# Fitting a two-helix minibinder to a DUF5082 protein

Sequence of the target, a DUF5082 domain-containing protein from Planococcaceae: MKNTEAATNHFYRERAFTELAEGLEGHQQEVAKNALWEIQVLKREVQLLRRDKETLLHDKKELRESLKSEKYRSKEMVRYFSRWTEEYAKIIKIPINMENETHIRQHYFSLRESAKNLVHSCRRKLKEIDFAMEEEERSSFKRH

Sequence of the starting binder, 64 residues long: MREFLEEFKKFLDKLEKTLNKIEKQAKKSGNEEILEHVRALKKMVARHQKMVEEWLRELDEEDA

Backbone model:
């Protein structure tokens, strides 16, 4: 918005070229008018590209914010599940001595190992989310 | 994340089934300490099953 002098200079030069072309005759007039038409076509194309660029930048910003929000939500969910599985792993450690129910005890013991595996999976996922969030911030800084 | 939620759902479902069997045996033996423990754990499992189902439903709606 702050290039008002430059915009005025472009208008003046464009008007001067138009007036010059109107004063020419024959082949020179045709060449000048074709050049002026090309300038107008290019000017319109620049305006369209500028508008498209602004739209894409806006869409990129909205997508980046949406992705950041989803990553924070995912991180919160994984932390909550990590807490759940840690509590289940603690509770399942408590010995339950049930006579003549070896298959139930084996299943209960197997669930303890599954909870431990889920805790490890949660911790790995949190590291992946943290890493992805750091890469997003670093990428944002690089594009100056 | 869907894969994560589905794994938690499977774990919770298996735990629920095992807890039901333990509860049945503890009732027969009259072991009130185990019964109290199992009943508290079943409440927690049921609450977390509901939360996992709600989050899976939300993911399905976002993909629609």

The site is mostly helical and largely hydrophobic. It runs from the target's aromatic F81, W84 and Y88, past L118 and L111, to I104 and a loop containing I94 and I96. Charged residues such as R73 and K125 lie at its edge. Residues numbered 64 or below belong to the binder, and all higher numbers to the target.

All structures and effects described here are computed, and none has been confirmed by experiment. Each round mutates the current lead, initially the starting binder, and is judged against it.

## Helix 1 and the hydrophobic face

Round 1 makes T18L, and predicted binding is weaker. T18 rests against target L111, whereas the leucine variant has no reliably modelled position on the target. Leucine may be too bulky here. The starting binder remains the current lead.

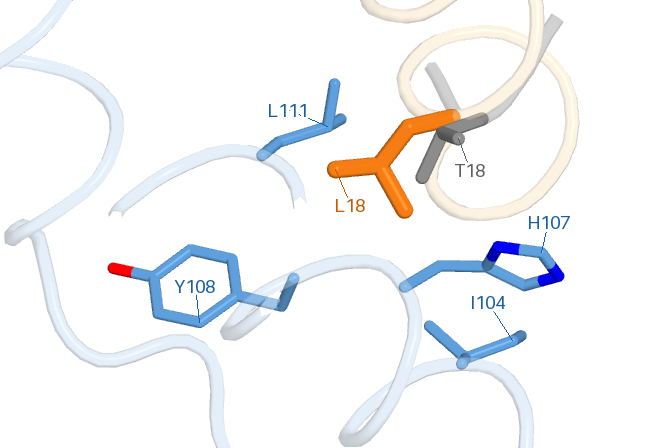
T18L near target I104, H107, Y108 and L111, with the old side chain gray, the new one orange and target residues blue. The close-ups each come from a single predicted structure, whose polar contacts are dashed; the description keeps to bonds found in a majority of the models.

Round 2 combines K14Q with L15I, and the calculation favors the pair, which is carried forward. Position 14 goes from grazing target L111 to having no consistent partner. I15 keeps leucine's contacts with Y88 and L111 and adds S114, while K21 now reaches H107. The branched isoleucine may fit better, although neither mutation is tested alone.

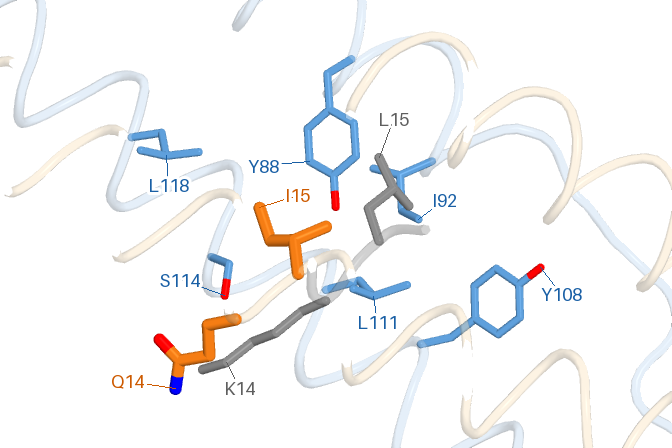
L15I and K14Q with target Y88, L111, S114 and L118.

In round 3, F4V with K21L makes predicted binding much weaker, and both are discarded. The F4 ring lies against target V78, C122 and K125, while valine only brushes V78. Position 21 meets H107 either way, so losing the ring is the likelier cause.

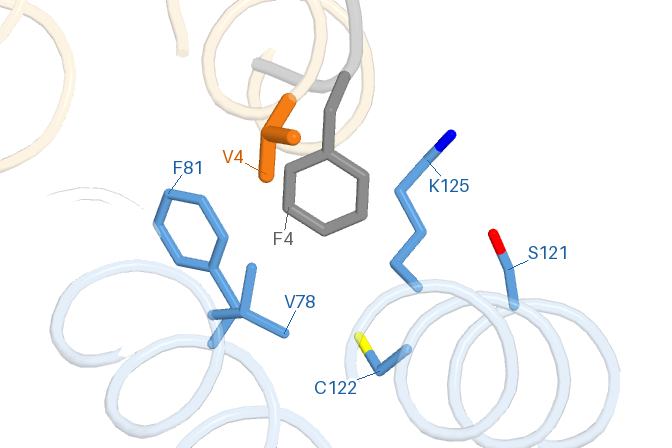
F4V with target V78, F81, C122 and K125.

Round 4 pairs F8W with L59M, a combination the calculation disfavors, so the current lead stands. W8 retains target F81 and L118 and adds C122, but neighboring L5 loses F81. Position 59 gives up a marginal contact with R73. Tryptophan may crowd its surroundings despite reaching further.

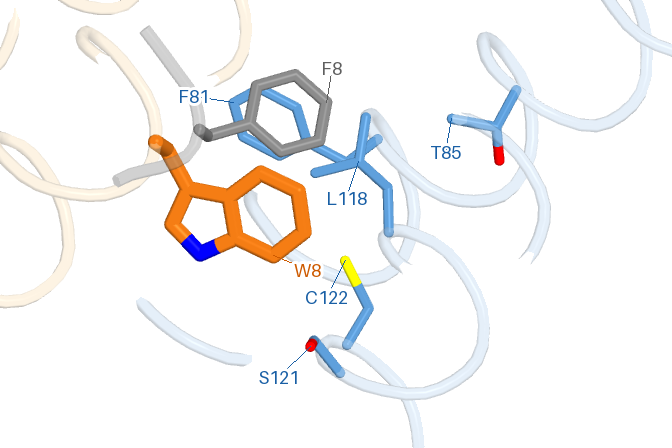
F8W with target F81, L118 and C122.

Round 5 tries L59F, which leaves predicted binding about the same and is not kept. Leucine skims target R73, and phenylalanine settles against M77. This extra hydrophobic contact at the edge of the site appears to add little.

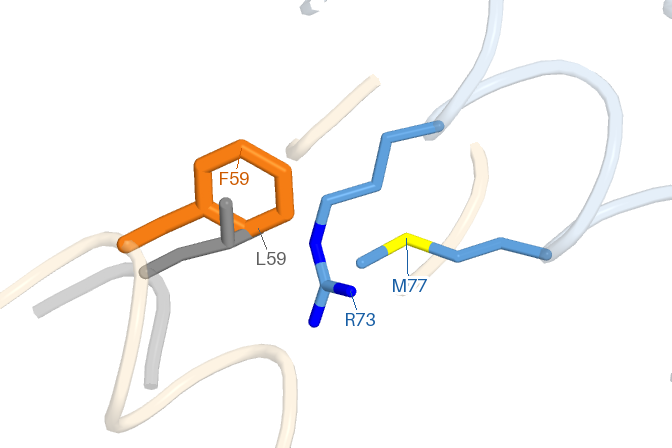
L59F beside target R73 and M77.

With F8L in round 6, predicted binding is stronger, and the variant becomes the current lead. Position 8 keeps target L118 and trades F81 for W84. Meanwhile F4 leaves V78 and gains F81 and S121. The smaller leucine plausibly makes room for the F4 ring, which would also fit the result with tryptophan.

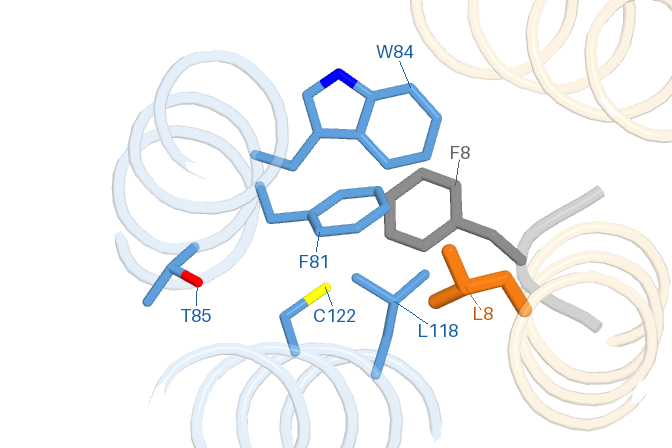
F8L among target F81, W84, L118 and C122.

## The target's loop and the flanks of the site

Round 7 introduces H37I and L41M, with no appreciable change in predicted binding, and neither is retained. H37 lies against target I94 and I96, whereas isoleucine only grazes I96 and M98. M41 keeps leucine's contact with I91 and adds I94, so loss and gain may cancel.

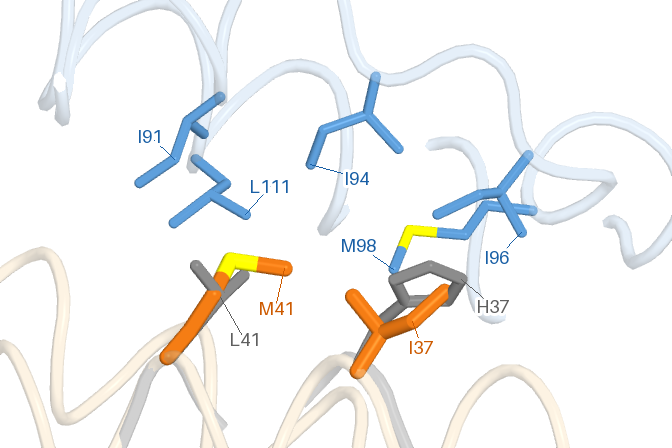
L41M and H37I with target I91, I94, I96 and M98.

Round 8 makes F4L and M44F, which the calculation strongly disfavors, and both are dropped. In the current lead, F4 touches target F81, S121, C122 and K125, and M44 lies along E87 and Y88. The variant cannot be placed with confidence, so its contacts cannot show which mutation is responsible.

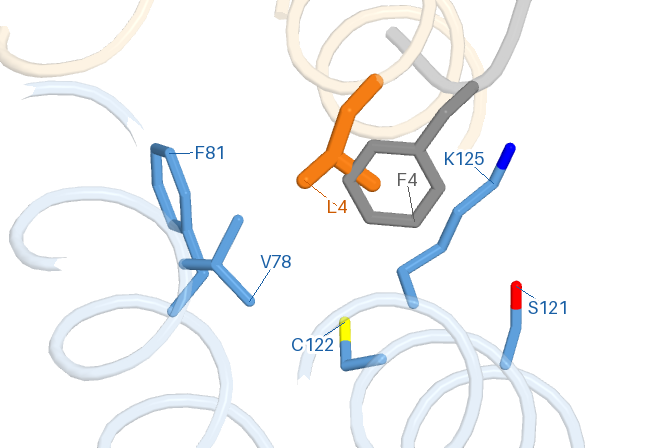
F4L with target F81, S121, C122 and K125.

In round 9, Q14L with L41I leaves the prediction essentially level, and the current lead stays. Position 14 just reaches target S114 as either residue, and position 41 keeps I91. That target isoleucine seems to accept several nonpolar partners of similar size.

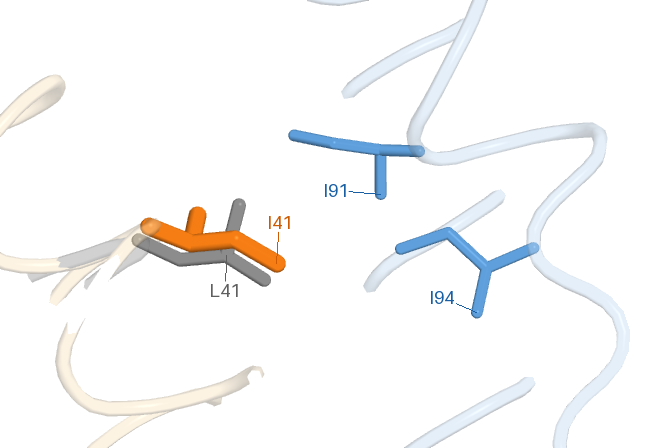
L41I beside target I91 and I94.

Round 10 tests F4Q alone. Predicted binding is weaker, and the mutation is set aside. Glutamine keeps target K125 and forms a hydrogen bond to E128, but abandons F81, S121 and C122. A polar bond at the rim apparently cannot replace the surface covered by the aromatic ring.

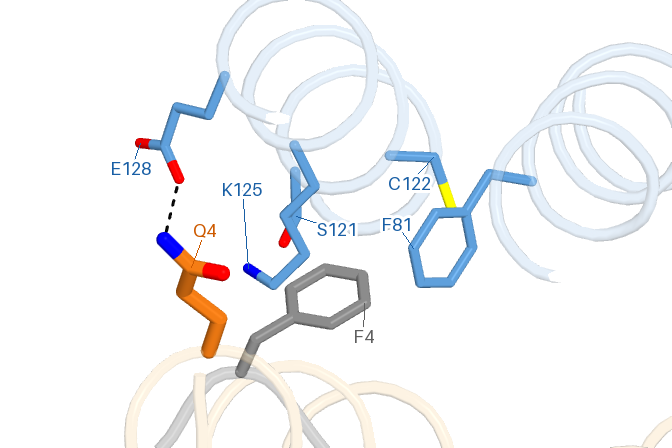
F4Q with target F81, S121, C122, K125 and E128.

Round 11 combines L12I and A26M, which are about neutral in the calculation and are not adopted. Position 12 keeps target L118 but loses Y88. M26 lies against H103 and I104, where alanine hardly reached I104, but I22 loses its own contact with I104. Packing seems to be redistributed without net gain.

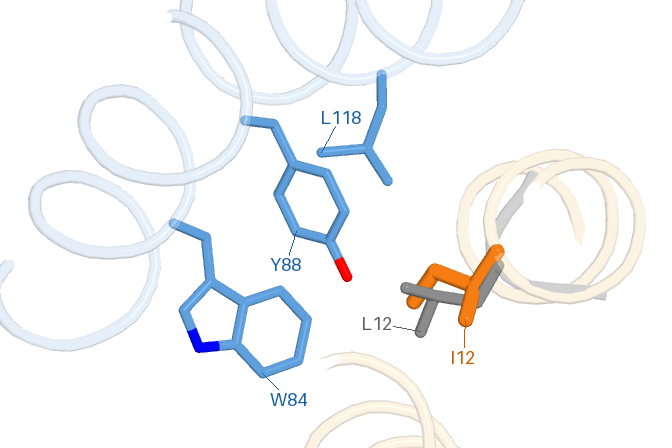
L12I with target W84, Y88 and L118.

H37V, in round 12, makes little difference to predicted binding, so histidine stays. Valine holds target I94 and lets go of I96. Together with round 7, this suggests that the loop places few demands on position 37.

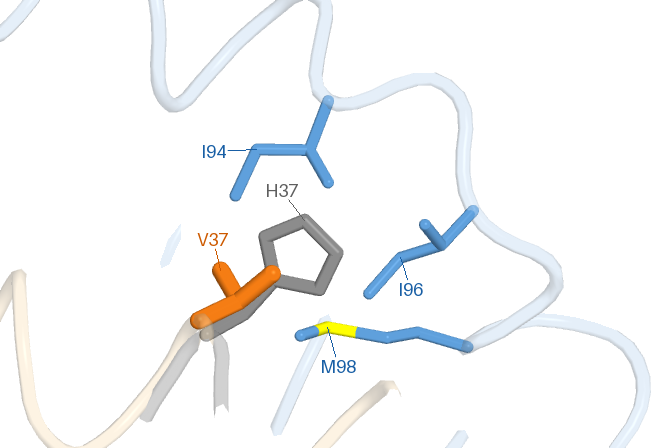
H37V near target I94, I96 and M98.

## Around the turn between the binder's helices

Round 13 makes I22N and I34R, and predicted binding is far weaker, leaving the current lead in place. I22 had rested on target I104 and H107, and I34 on I96. The binder now docks differently: N22 touches I96 and hydrogen-bonds to the N97 backbone, while R34 bonds to the P95 backbone. These polar links seem a poor exchange for the original packing.

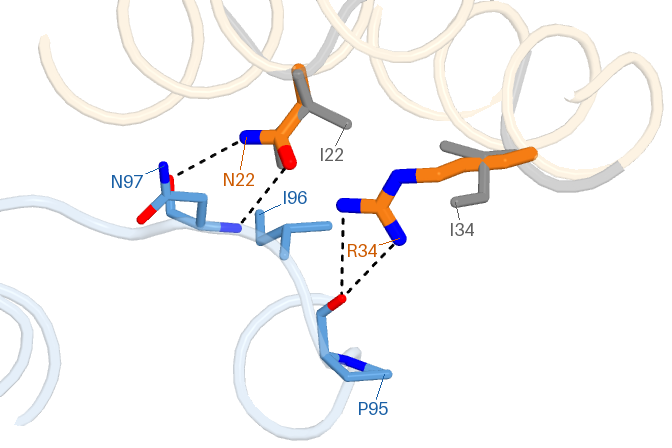
I22N and I34R with target P95, I96 and N97, with the old binder laid onto the new pose.

Round 14 brings F11I and I34N, and the calculation favors them, giving a new current lead. I11 keeps target N117 and L118 but releases S121. Position 34 exchanges nonpolar contact with I96 for a hydrogen bond to Y108, whose hydroxyl is a natural partner for an amide. On helix 2, H48 gains a hydrogen bond to W84 and W55 reaches M77, although both also occur in neutral variants. Either mutation could account for the gain.

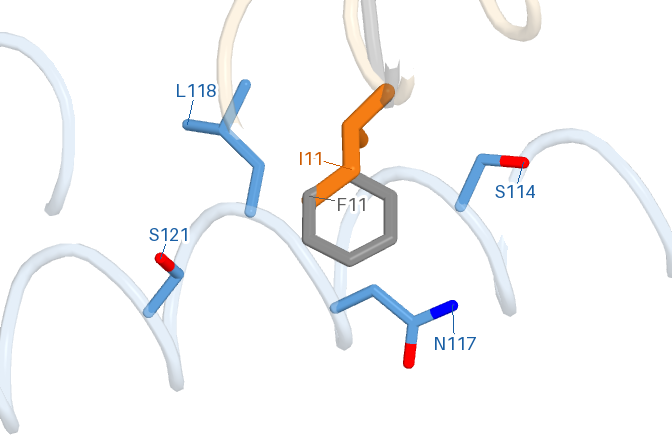
F11I with target S114, N117, L118 and S121.

I22F, in round 15, is strongly disfavored by the calculation and is not kept. Isoleucine nestles against target H107, Y108 and L111, whereas phenylalanine meets M98 and I104. The binder shifts, and distant F4 loses F81, C122 and K125. The ring probably cannot fit the isoleucine's space, and a rigid helix transmits the displacement along its length.

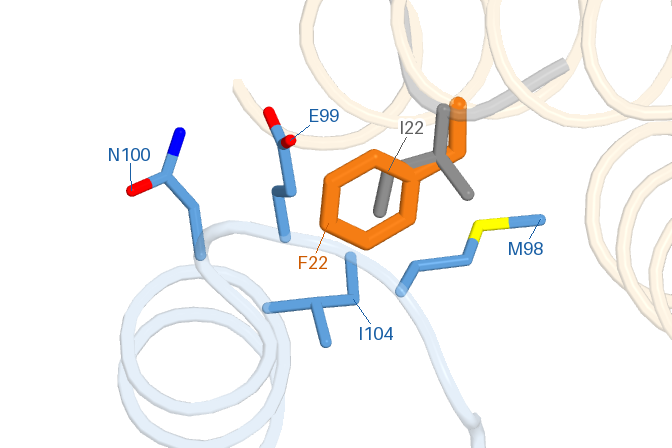
I22F with target M98 and I104, with the old binder laid onto the new pose.

## The seating of helix 1

Round 16 pairs F4L with T18I. Predicted binding is much weaker, and the current lead is unchanged. The binder slides, so that position 4 leaves the pocket around target F81 and C122 for L118, and position 18 keeps H107 but swaps L111 for I104. The salt bridge from E7 to R124 also breaks. Both positions have fared poorly when changed before, so either may contribute.

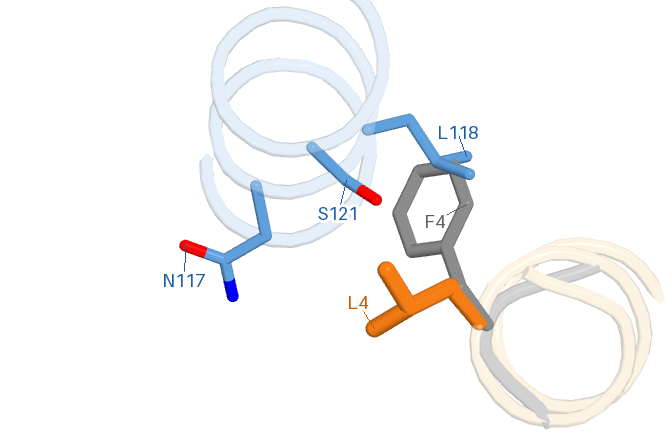
F4L with target N117, L118 and S121, with the old binder laid onto the new pose.

In round 17, F4V with L8K is heavily disfavored by the calculation, and both are dropped. No dependable docking emerges to replace the contacts of F4 with its pocket and of L8 with target W84 and L118. Shrinking one hydrophobic side chain while putting a charge in place of its neighbor plausibly unseats this end.

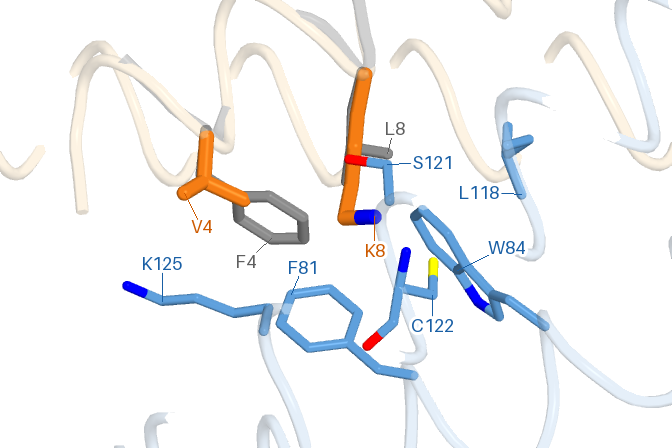
L8K and F4V with target F81, W84, L118 and C122, with the variant laid onto the earlier design's pose.

Round 18 makes I15S, which greatly weakens predicted binding and is not retained. Isoleucine spans target Y88 and S114, but serine ends up by H107 as the binder moves, and F4 loses F81 and C122. A small polar residue probably leaves too little nonpolar bulk to hold the helix in register.

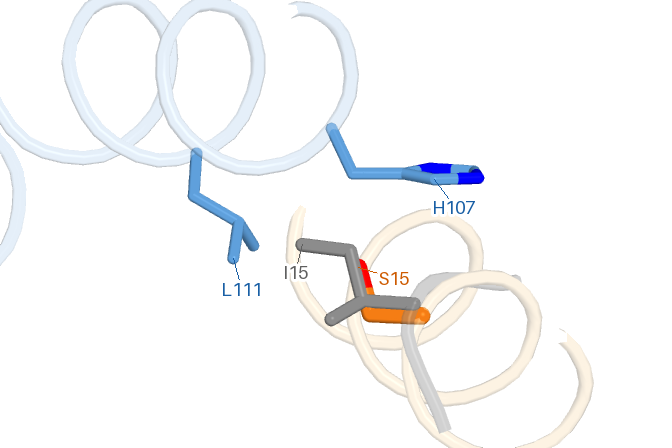
I15S with target H107 and L111, with the old binder laid onto the new pose.

Round 19 combines F4I and E62V, and predicted binding is far weaker, so neither is carried forward. The binder shifts, taking position 4 from its pocket to target N117 and L118. V62 only grazes R73, with which glutamate formed a salt bridge. The displacement resembles round 16, pointing toward the missing ring, though the lost charge pair may also matter.

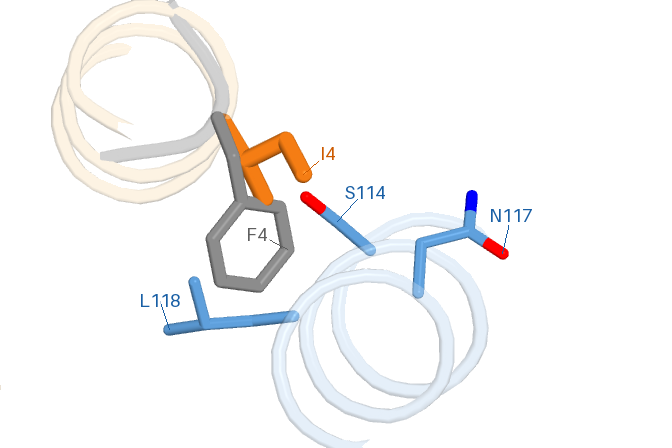
F4I with target S114, N117 and L118, with the old binder laid onto the new pose.

## What the target asks of a binder

The best design is the current lead from round 14, carrying F8L, F11I, K14Q, L15I and I34N. Its predicted binding is much stronger than that of the starting binder, and its interface is modelled with confidence.

Its sequence: MREFLEELKKILDQIEKTLNKIEKQAKKSGNEENLEHVRALKKMVARHQKMVEEWLRELDEEDA

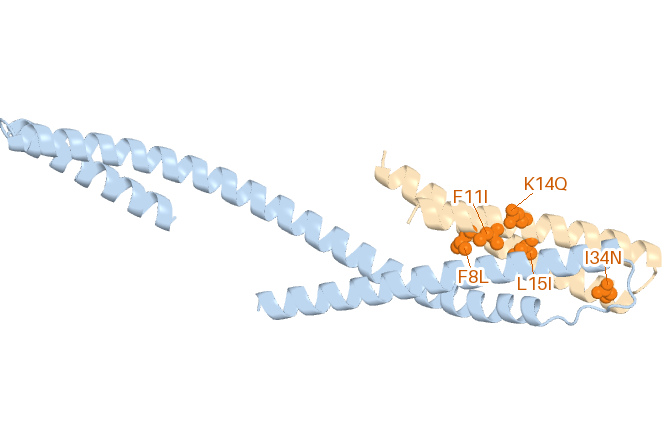
The whole final complex, with the target pale blue, the binder pale orange and side chains that differ from the start as orange spheres.

The predictions favor phenylalanine at binder position 4, against target F81, S121, C122 and K125. Every variant lacking it fares worse, although only F4Q isolates the position. Further along helix 1, they favor medium-sized aliphatic side chains: L8 against W84 and L118, I15 against Y88 and S114, and I22 against H107, Y108 and L111. Threonine is preferred to leucine at 18, and I11 and N34 are supported as a pair.

On helix 2, M44, H48, M51 and W55 cover the target's aromatic stretch from Y80 to Y88, while E7 on helix 1 and E62 form salt bridges with R124 and R73 at the edges. None of these is tested on its own. Positions 14, 26, 37, 41 and 59 appear more tolerant, and added hydrophobic character there brings no clear predicted gain.

The calculations argue against removing the ring at position 4, placing large aromatics at 8 or 22, and putting polar or charged residues at 8, 15 or 22. Above all, they favor side chains sized to keep helix 1 in register, with F4 seated in its pocket.